The starting design is a 94-residue minibinder set against an SH3b domain-containing protein from Streptomyces.

Target sequence: MGKLHRLFGVAAASAVMVGTMGAAPAVAVPEGPVTVQGMCPGDPLDLRARALNETVAIKETYYSSSATLKSVPRGTTMAIYGLHTNKYDNLWIKVQYSDRTNDWCGWVYDGWIETYY

Starting sequence: MKEISPIKRIDGFLMIQVKHNDNIYLGYVDIDTGELYIRRAYGKNKADGFNFDELVEFLRKNFKDPEERKLILLAFLELWREYRKLKREKKKKQ

Computed backbone of the complex, before any changes:
Amino acid sequence: MGKLHRLFGVAAASAVMVGTMGAAPAVAVPEGPVTVQGMCPGDPLDLRARALNETVAIKETYYSSSATLKSVPRGTTMAIYGLHTNKYDNLWIKVQYSDRTNDWCGWVYDGWIETYY
Amino acid sequence: MKEISPIKRIDGFLMIQVKHNDNIYLGYVDIDTGELYIRRAYGKNKADGFNFDELVEFLRKNFKDPEERKLILLAFLELWREYRKLKREKKKKQ
Repeated sequence: MGKLHRLFGVAAASAVMVGTMGAAPAVAVPEGPVTVQGMCPGDPLDLRARALNETVAIKETYYSSSATLKSVPRGTTMAIYGLHTNKYDNLWIKVQYSDRTNDWCGWVYDGWIETYY
Repeated sequence: MKEISPIKRIDGFLMIQVKHNDNIYLGYVDIDTGELYIRRAYGKNKADGFNFDELVEFLRKNFKDPEERKLILLAFLELWREYRKLKREKKKKQ
């Protein structure tokens, strides 16, 4: 009944194809764990996140089992780019953290941060 | 903050009011499903439930005032945190 009567319009879905890589691994091991460096795509939301725990992990995905891209200390502020409720009904926040040289785009659990504007 | 009401439990929902200028919006979360709803305070409206991805997309498309979007998002985050608190309390009782 209610599924067809949204208060407002319905957004169209988009799909993106990503090409494959065939390069062989390099002889030297790159620095550290897997790091997704770069700005989040799209526009940020109008809210910001602040780390509440002594150390807050910015994760590769919206599951706690995913790799940690970067850890930040309590008080670190981050731009918010998205909100997602995972399959366990845990709310995760897509954030961009930037220092003076690098940007990271990843996910933090809602319970590890506070939201402010 | 004065723009965002305290959270109220009404039947099977938690509800929060957002007031910005002359506009009043009601936000809800279904305490059984976690589905989110937004309605204008005046007039009759029916809406399908949202998850947060859909809510964010909906707000960006239909609410052009960044201050209004910000207040609505804050309200839904407060609502969600209270909903999760209720879920934890139910789990302890079982």

Structures and outcomes alike are computed, so every statement about binding is a prediction from a modeled interface.

The binder rests on the target mainly through two helices. Phe52 and Val56 of the first, with Leu73, Leu74, Leu77 and Trp80 of the second, cover a largely nonpolar surface formed by target Leu45, Leu47, Leu83, Thr85, Leu91, Thr115 and Tyr117. Polar contacts surround this patch, including salt bridges from Arg69 to target Asp46 and from Arg81 to target Asp110.

Residues belong to the binder unless marked as the target's. Each mutant is built on and compared with the baseline, the best design so far, and its substitutions are kept only if it becomes the new baseline.

## Mutant 1

Asn45→Pro and Lys46→Leu alter loop residues with no steady target contact. The predicted hold on the target is looser. Neither new residue engages, but the binder shifts, and Val56 and Lys70 lose their packing on target Leu83 and Leu47, respectively. A reshaped loop may act indirectly.

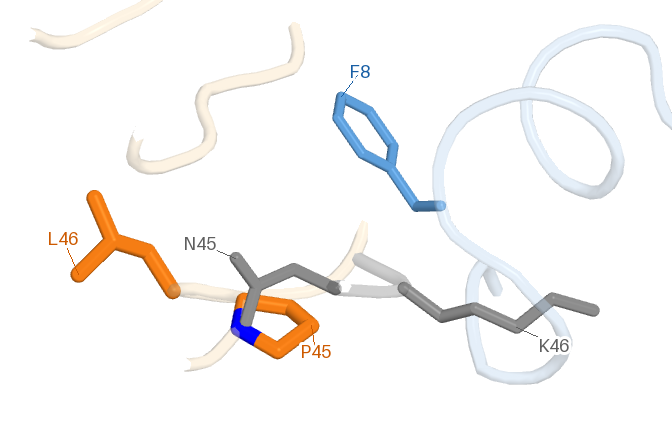
Asn45→Pro and Lys46→Leu near target Phe8, with old side chains gray, new ones orange and target residues blue. Throughout, dashed lines are the polar contacts of just the one model drawn; the text goes by what most predictions agree on, which may be fewer bonds.

## Mutant 2

Asp53→Val, Leu77→Tyr and Arg84→Met replace residues touching, respectively, target His84, target Leu83 and Thr115, and target Asp89 and Asn90. Predicted affinity falls sharply, and no reliable binding arrangement emerges. Lost hydrogen bonds and a bulky tyrosine in the central patch could both contribute.

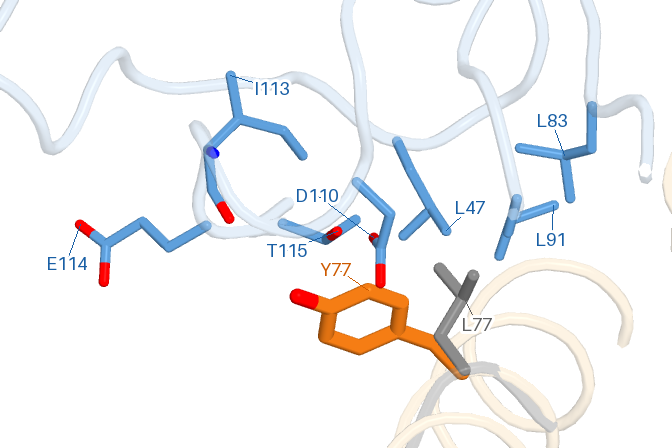
Leu77→Tyr overlaid on the baseline pose, among target Leu83, Leu91 and Thr115.

## Mutant 3

Asn45→Ala, Phe52→Ile and Arg84→Asp change a noncontacting residue, a ring lying on target Leu83 and Leu91, and a hydrogen-bond donor to target Asp89 and Asn90. Binding should weaken. In a shifted pose, Ile52 reaches target Leu83 and Thr85 but misses Leu91. Asp84 only grazes target Asp89, whose like charge probably repels it.

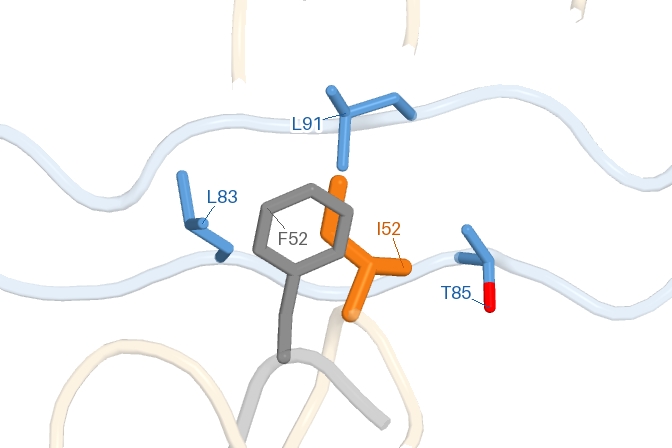
Phe52→Ile beside target Leu83, Thr85 and Leu91.

## Mutant 4

The substitutions are Met1→Gln, Asp48→Glu and Trp80→Phe. Met1 lies against target Tyr117, Asp48 has no steady partner, and Trp80 covers target Thr85 and Leu91. The modeled hold is much looser. The binder shifts, Gln1 and Glu48 make no lasting contact, and Phe80 just brushes target Thr85, suggesting that the smaller ring cannot span this surface.

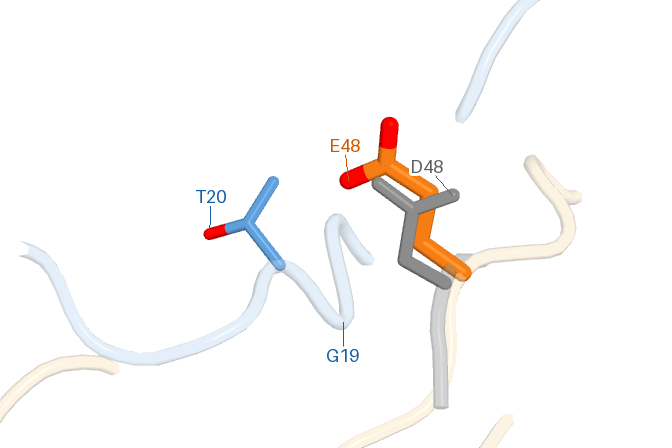
Asp48→Glu near target Gly19 and Thr20.

## Mutant 5

Of the residues replaced in Lys46→Arg, Phe58→Trp and Arg60→Leu, only Arg60 engages the target, hydrogen-bonding to the Asp43 backbone. Computed affinity drops steeply, leaving the binder's placement uncertain. Leucine cannot make that bond, though the larger Trp58 might also disturb the first helix.

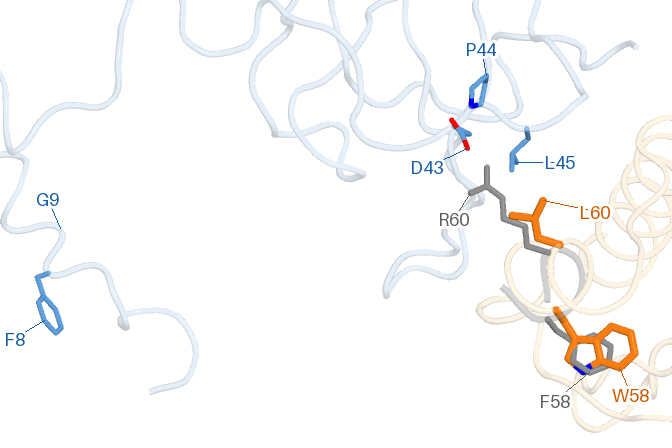
Arg60→Leu and Phe58→Trp with target Phe8, Asp43, Pro44 and Leu45.

## Mutant 6

Glu57→Tyr, Pro66→Leu and Arg81→Phe come together. Glu57 has no steady contact, Pro66 grazes target Asp46, and Arg81 bonds to target Asp110 and Thr115. Binding is expected to weaken greatly, and the model settles on no dependable pose. Losing both the salt bridge and the hydrogen bond of Arg81 is a plausible cause.

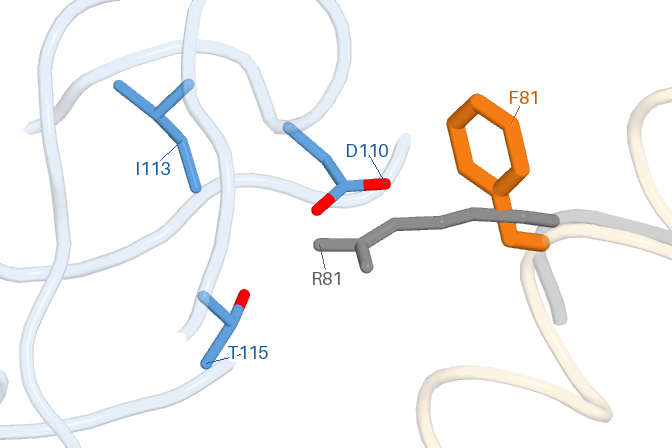
Arg81→Phe overlaid on the baseline pose, facing target Asp110, Ile113 and Thr115.

## Mutant 7

Lys70→Tyr and Lys87→Phe replace one lysine lying along target Asp46, Leu47 and Tyr117 and another skimming target Asp89. The predicted hold is far looser, with no trustworthy pose. Both substitutions remove a positive charge near a target aspartate, which may explain the loss.

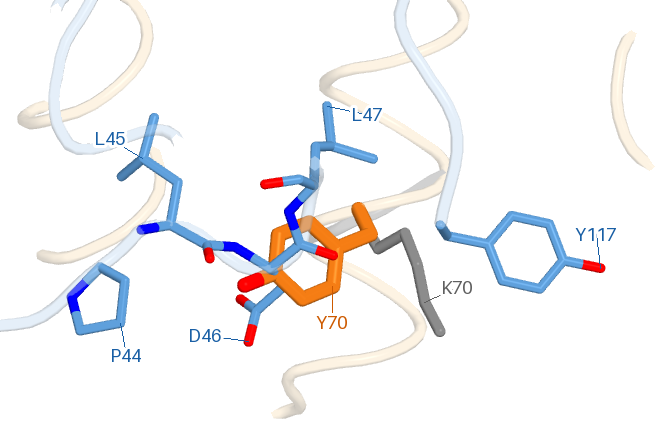
Lys70→Tyr overlaid on the baseline pose, by target Asp46, Leu47 and Tyr117.

## Mutant 8

Asn45→Pro and Glu57→Ala, at noncontacting positions, accompany Leu77→Ile, whose leucine rests on target Leu83 and Thr115. Predicted affinity rises, and this mutant becomes the baseline. Ile77 adds target Leu91, perhaps because its branching suits the patch. The binder also shifts: Pro45 meets target Phe8, while Asp30 and Asp32 form salt bridges with target Lys3. No single substitution can take the credit.

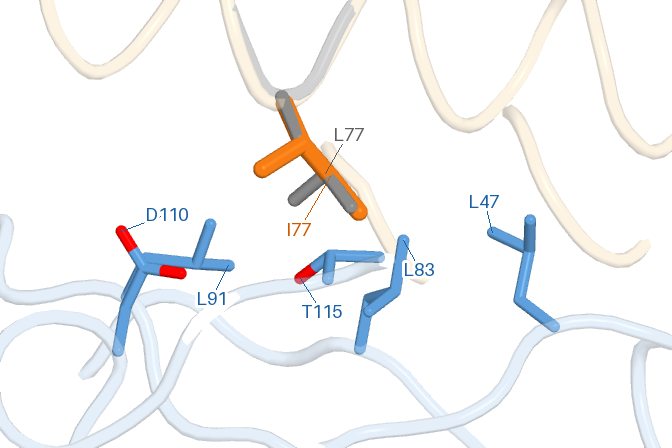
Leu77→Ile among target Leu83, Leu91 and Thr115.

## Mutant 9

Lys44→Glu replaces a residue grazing target Ala15 and Met17, and Glu67→Asp shortens one that hydrogen-bonds to and packs against target Tyr117. Binding should strengthen, and both substitutions enter the baseline. Neither new residue has a steady target partner, so the contacts do not explain the gain.

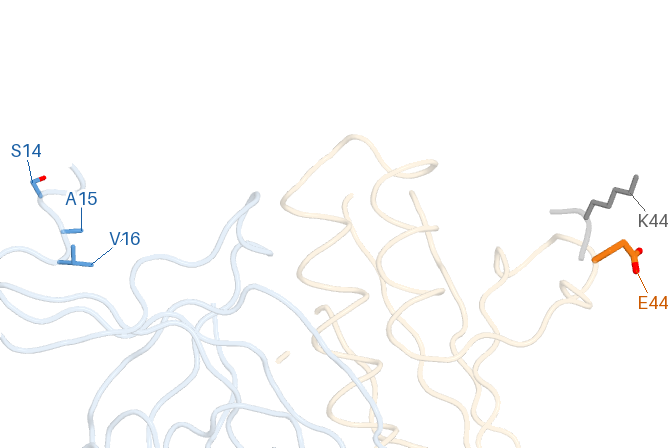
Lys44→Glu near target Ser14, Ala15 and Val16.

## Mutant 10

Lys70→Phe and Arg84→Phe replace the side chains meeting target Asp46, Leu47 and Tyr117 at one end of the second helix and target Asp89 and Asn90 at the other. The computed hold is much looser, and no convincing pose is found. Uncharged rings probably suit these acidic edges poorly.

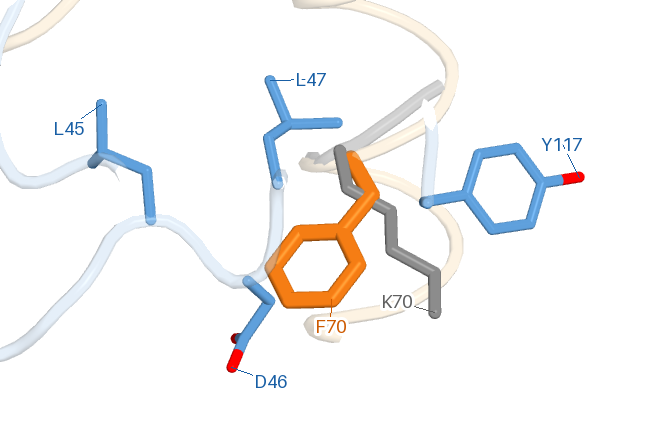
Lys70→Phe overlaid on the baseline pose, by target Asp46, Leu47 and Tyr117.

## Mutant 11

Val56→Ile enlarges a residue on target Leu45 and Leu83, while Arg84→Lys exchanges the donor to target Asn90 and the Asp89 backbone. Modeled affinity rises, giving a new baseline. Ile56 keeps both leucine contacts and Lys84 both hydrogen bonds, although Met1 leaves target Tyr117 as the pose shifts. The extra carbon at position 56 may fill space better, but the two effects are not separated.

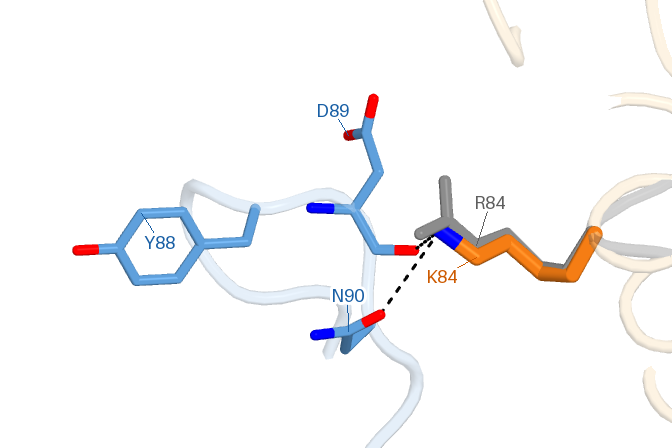
Arg84→Lys beside target Tyr88, Asp89 and Asn90.

## Mutant 12

Asp53→Glu lengthens the hydrogen-bond partner of target His84, and Leu74→Met replaces a residue on target Thr115 and Tyr117. Binding is expected to weaken. Glu53 retains the bond, whereas Met74 trades both of its predecessor's partners for target Leu47. That trade is the likelier cost.

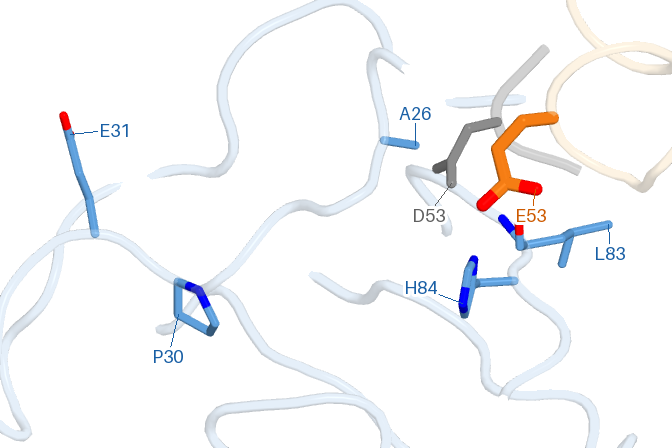
Asp53→Glu near target Leu83 and His84.

## Mutant 13

Phe52→His, Leu74→Ala and Lys84→Phe alter residues touching, respectively, target Leu83, Thr85 and Leu91, target Thr115 and Tyr117, and target Asp89 and Asn90. The predicted hold is far looser. In a shifted pose, His52 merely brushes target Thr85, Ala74 loses target Thr115, and Phe84 lies on target Thr85 and Asp89 without hydrogen bonds. Reduced nonpolar coverage and lost polar bonds probably compound.

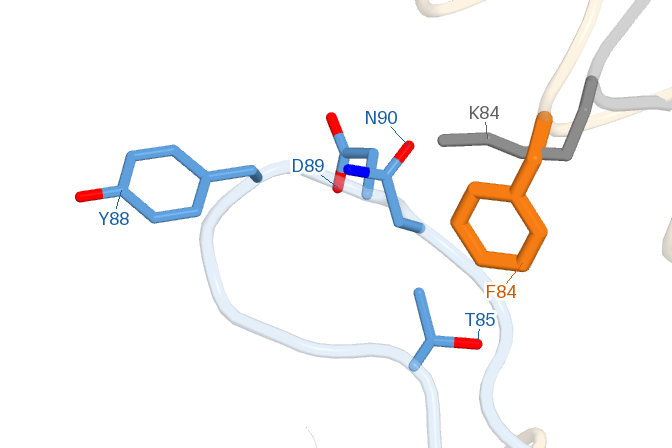
Lys84→Phe among target Thr85, Tyr88, Asp89 and Asn90.

## Mutant 14

Arg39→Phe and Phe50→Val change strand and loop residues without steady target contacts. Computed affinity stays about level, and the baseline stands. The pose shifts and gains some packing elsewhere, but neither new side chain engages the target, consistent with the neutral result.

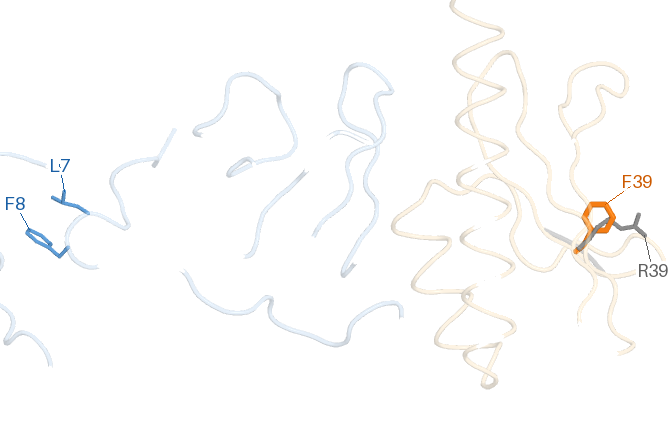
Arg39→Phe near target Leu7 and Phe8.

## Mutant 15

Phe13→His replaces a ring resting on target Leu4, and Lys84→Ile replaces the donor to target Asp89 and Asn90. Binding should weaken greatly. The binder adopts a different pose, with His13 disengaged and Ile84 against target Leu91. That nonpolar contact apparently cannot offset the lost hydrogen bonds and packing.

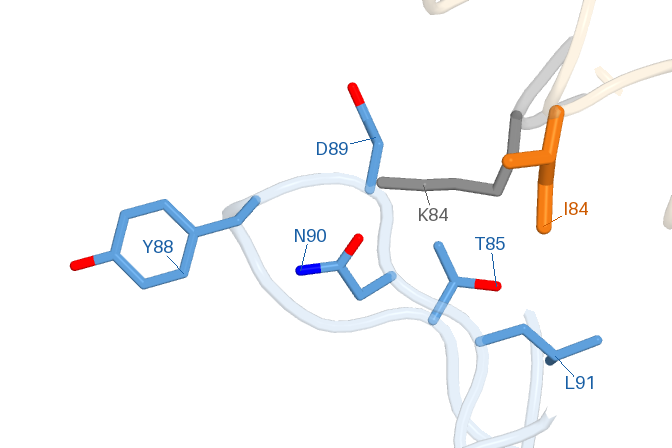
Lys84→Ile with target Asp89, Asn90 and Leu91.

## Mutant 16

Pro45→Asn and Asp48→Glu change loop residues that have no steady contact in the present baseline. The modeled hold is essentially unchanged, so neither is kept. Asn45 meets target Phe8 and Glu48 skims target Val18. The result suggests that proline at position 45 is dispensable and that Asp48→Glu contributes little to the loss in mutant 4.

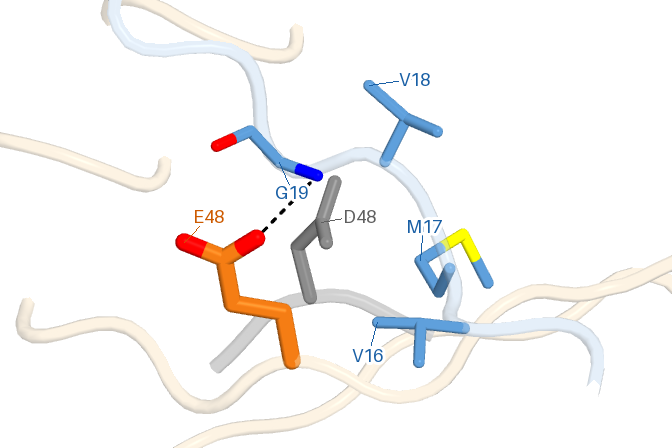
Asp48→Glu near target Val16, Met17 and Val18.

## Mutant 17

Pro66→Gly and Lys70→Tyr replace a residue grazing target Asp46 and one lying along target Asp46, Leu47 and Tyr117. Predicted affinity falls sharply. Both new residues keep the old partners, but the binder shifts, Leu71 and Leu74 leave target Tyr117, and Leu74 also leaves target Thr115. The ring may crowd out its neighbors, and glycine may loosen the helix.

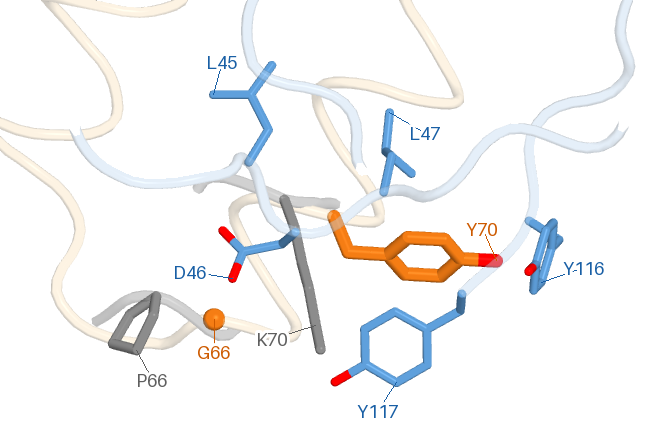
Lys70→Tyr and Pro66→Gly by target Asp46, Leu47 and Tyr117.

## Mutant 18

Arg39→Met changes a noncontacting residue, and Ile77→Leu reverts one resting on target Leu83, Leu91 and Thr115. Binding is expected to weaken. Met39 gains target Leu4 and Phe8, but the pose shifts and Leu77 loses target Leu91. Together with mutant 8, this points toward isoleucine at position 77, although neither mutant isolates it.

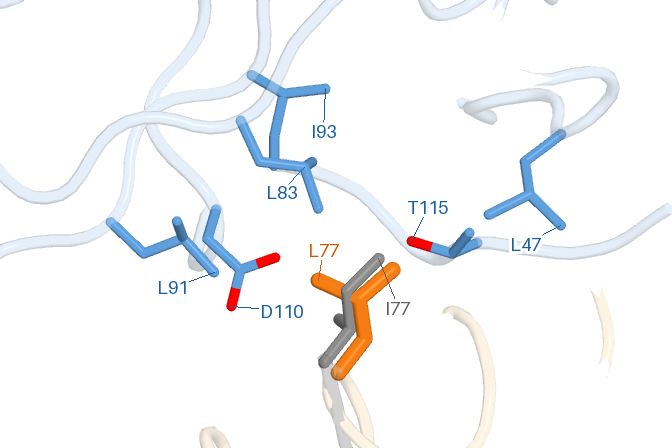
Ile77→Leu among target Leu83, Leu91 and Thr115.

## Final design and target preferences

The best design is mutant 11, which carries Lys44→Glu, Asn45→Pro, Val56→Ile, Glu57→Ala, Glu67→Asp, Leu77→Ile and Arg84→Lys. It is predicted to bind far better than the start, with a confidently modeled interface.

Final sequence: MKEISPIKRIDGFLMIQVKHNDNIYLGYVDIDTGELYIRRAYGEPKADGFNFDELIAFLRKNFKDPDERKLILLAFIELWREYKKLKREKKKKQ

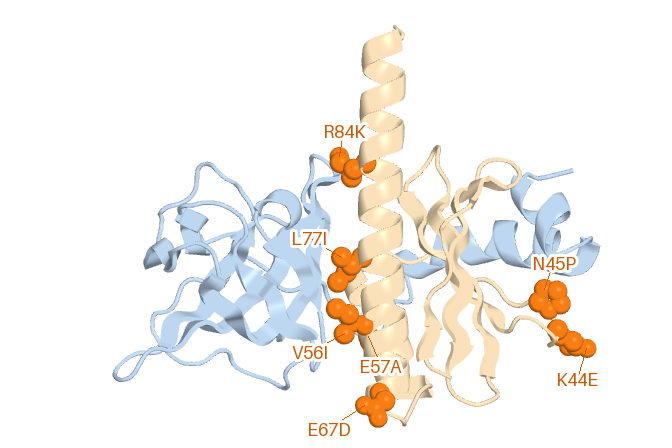
The final complex, with the target pale blue, the binder pale orange and side chains that differ from the start as orange spheres.

Because every mutant combines substitutions, preferences at single positions are inferences. The predictions favor a closely fitted nonpolar center: Phe52, Ile56, Ile77 and Trp80 over target Leu45, Leu83, Thr85 and Leu91, with Leu74 on target Thr115 and Tyr117. Leu71 and Leu73 extend this surface, and Phe13 and Tyr37 add packing on target Leu4.

Around that center, the predictions favor Asp53 for target His84 and long, positively charged side chains elsewhere: Arg60 for the target Asp43 backbone, Lys70 beside target Asp46, Arg81 for target Asp110, Ile113 and Thr115, and lysine or arginine at position 84 for target Asp89 and Asn90. They disfavor aromatic rings at 70, 77 and 81, nonpolar or acidic residues at 84, and smaller side chains at 52, 74 and 80.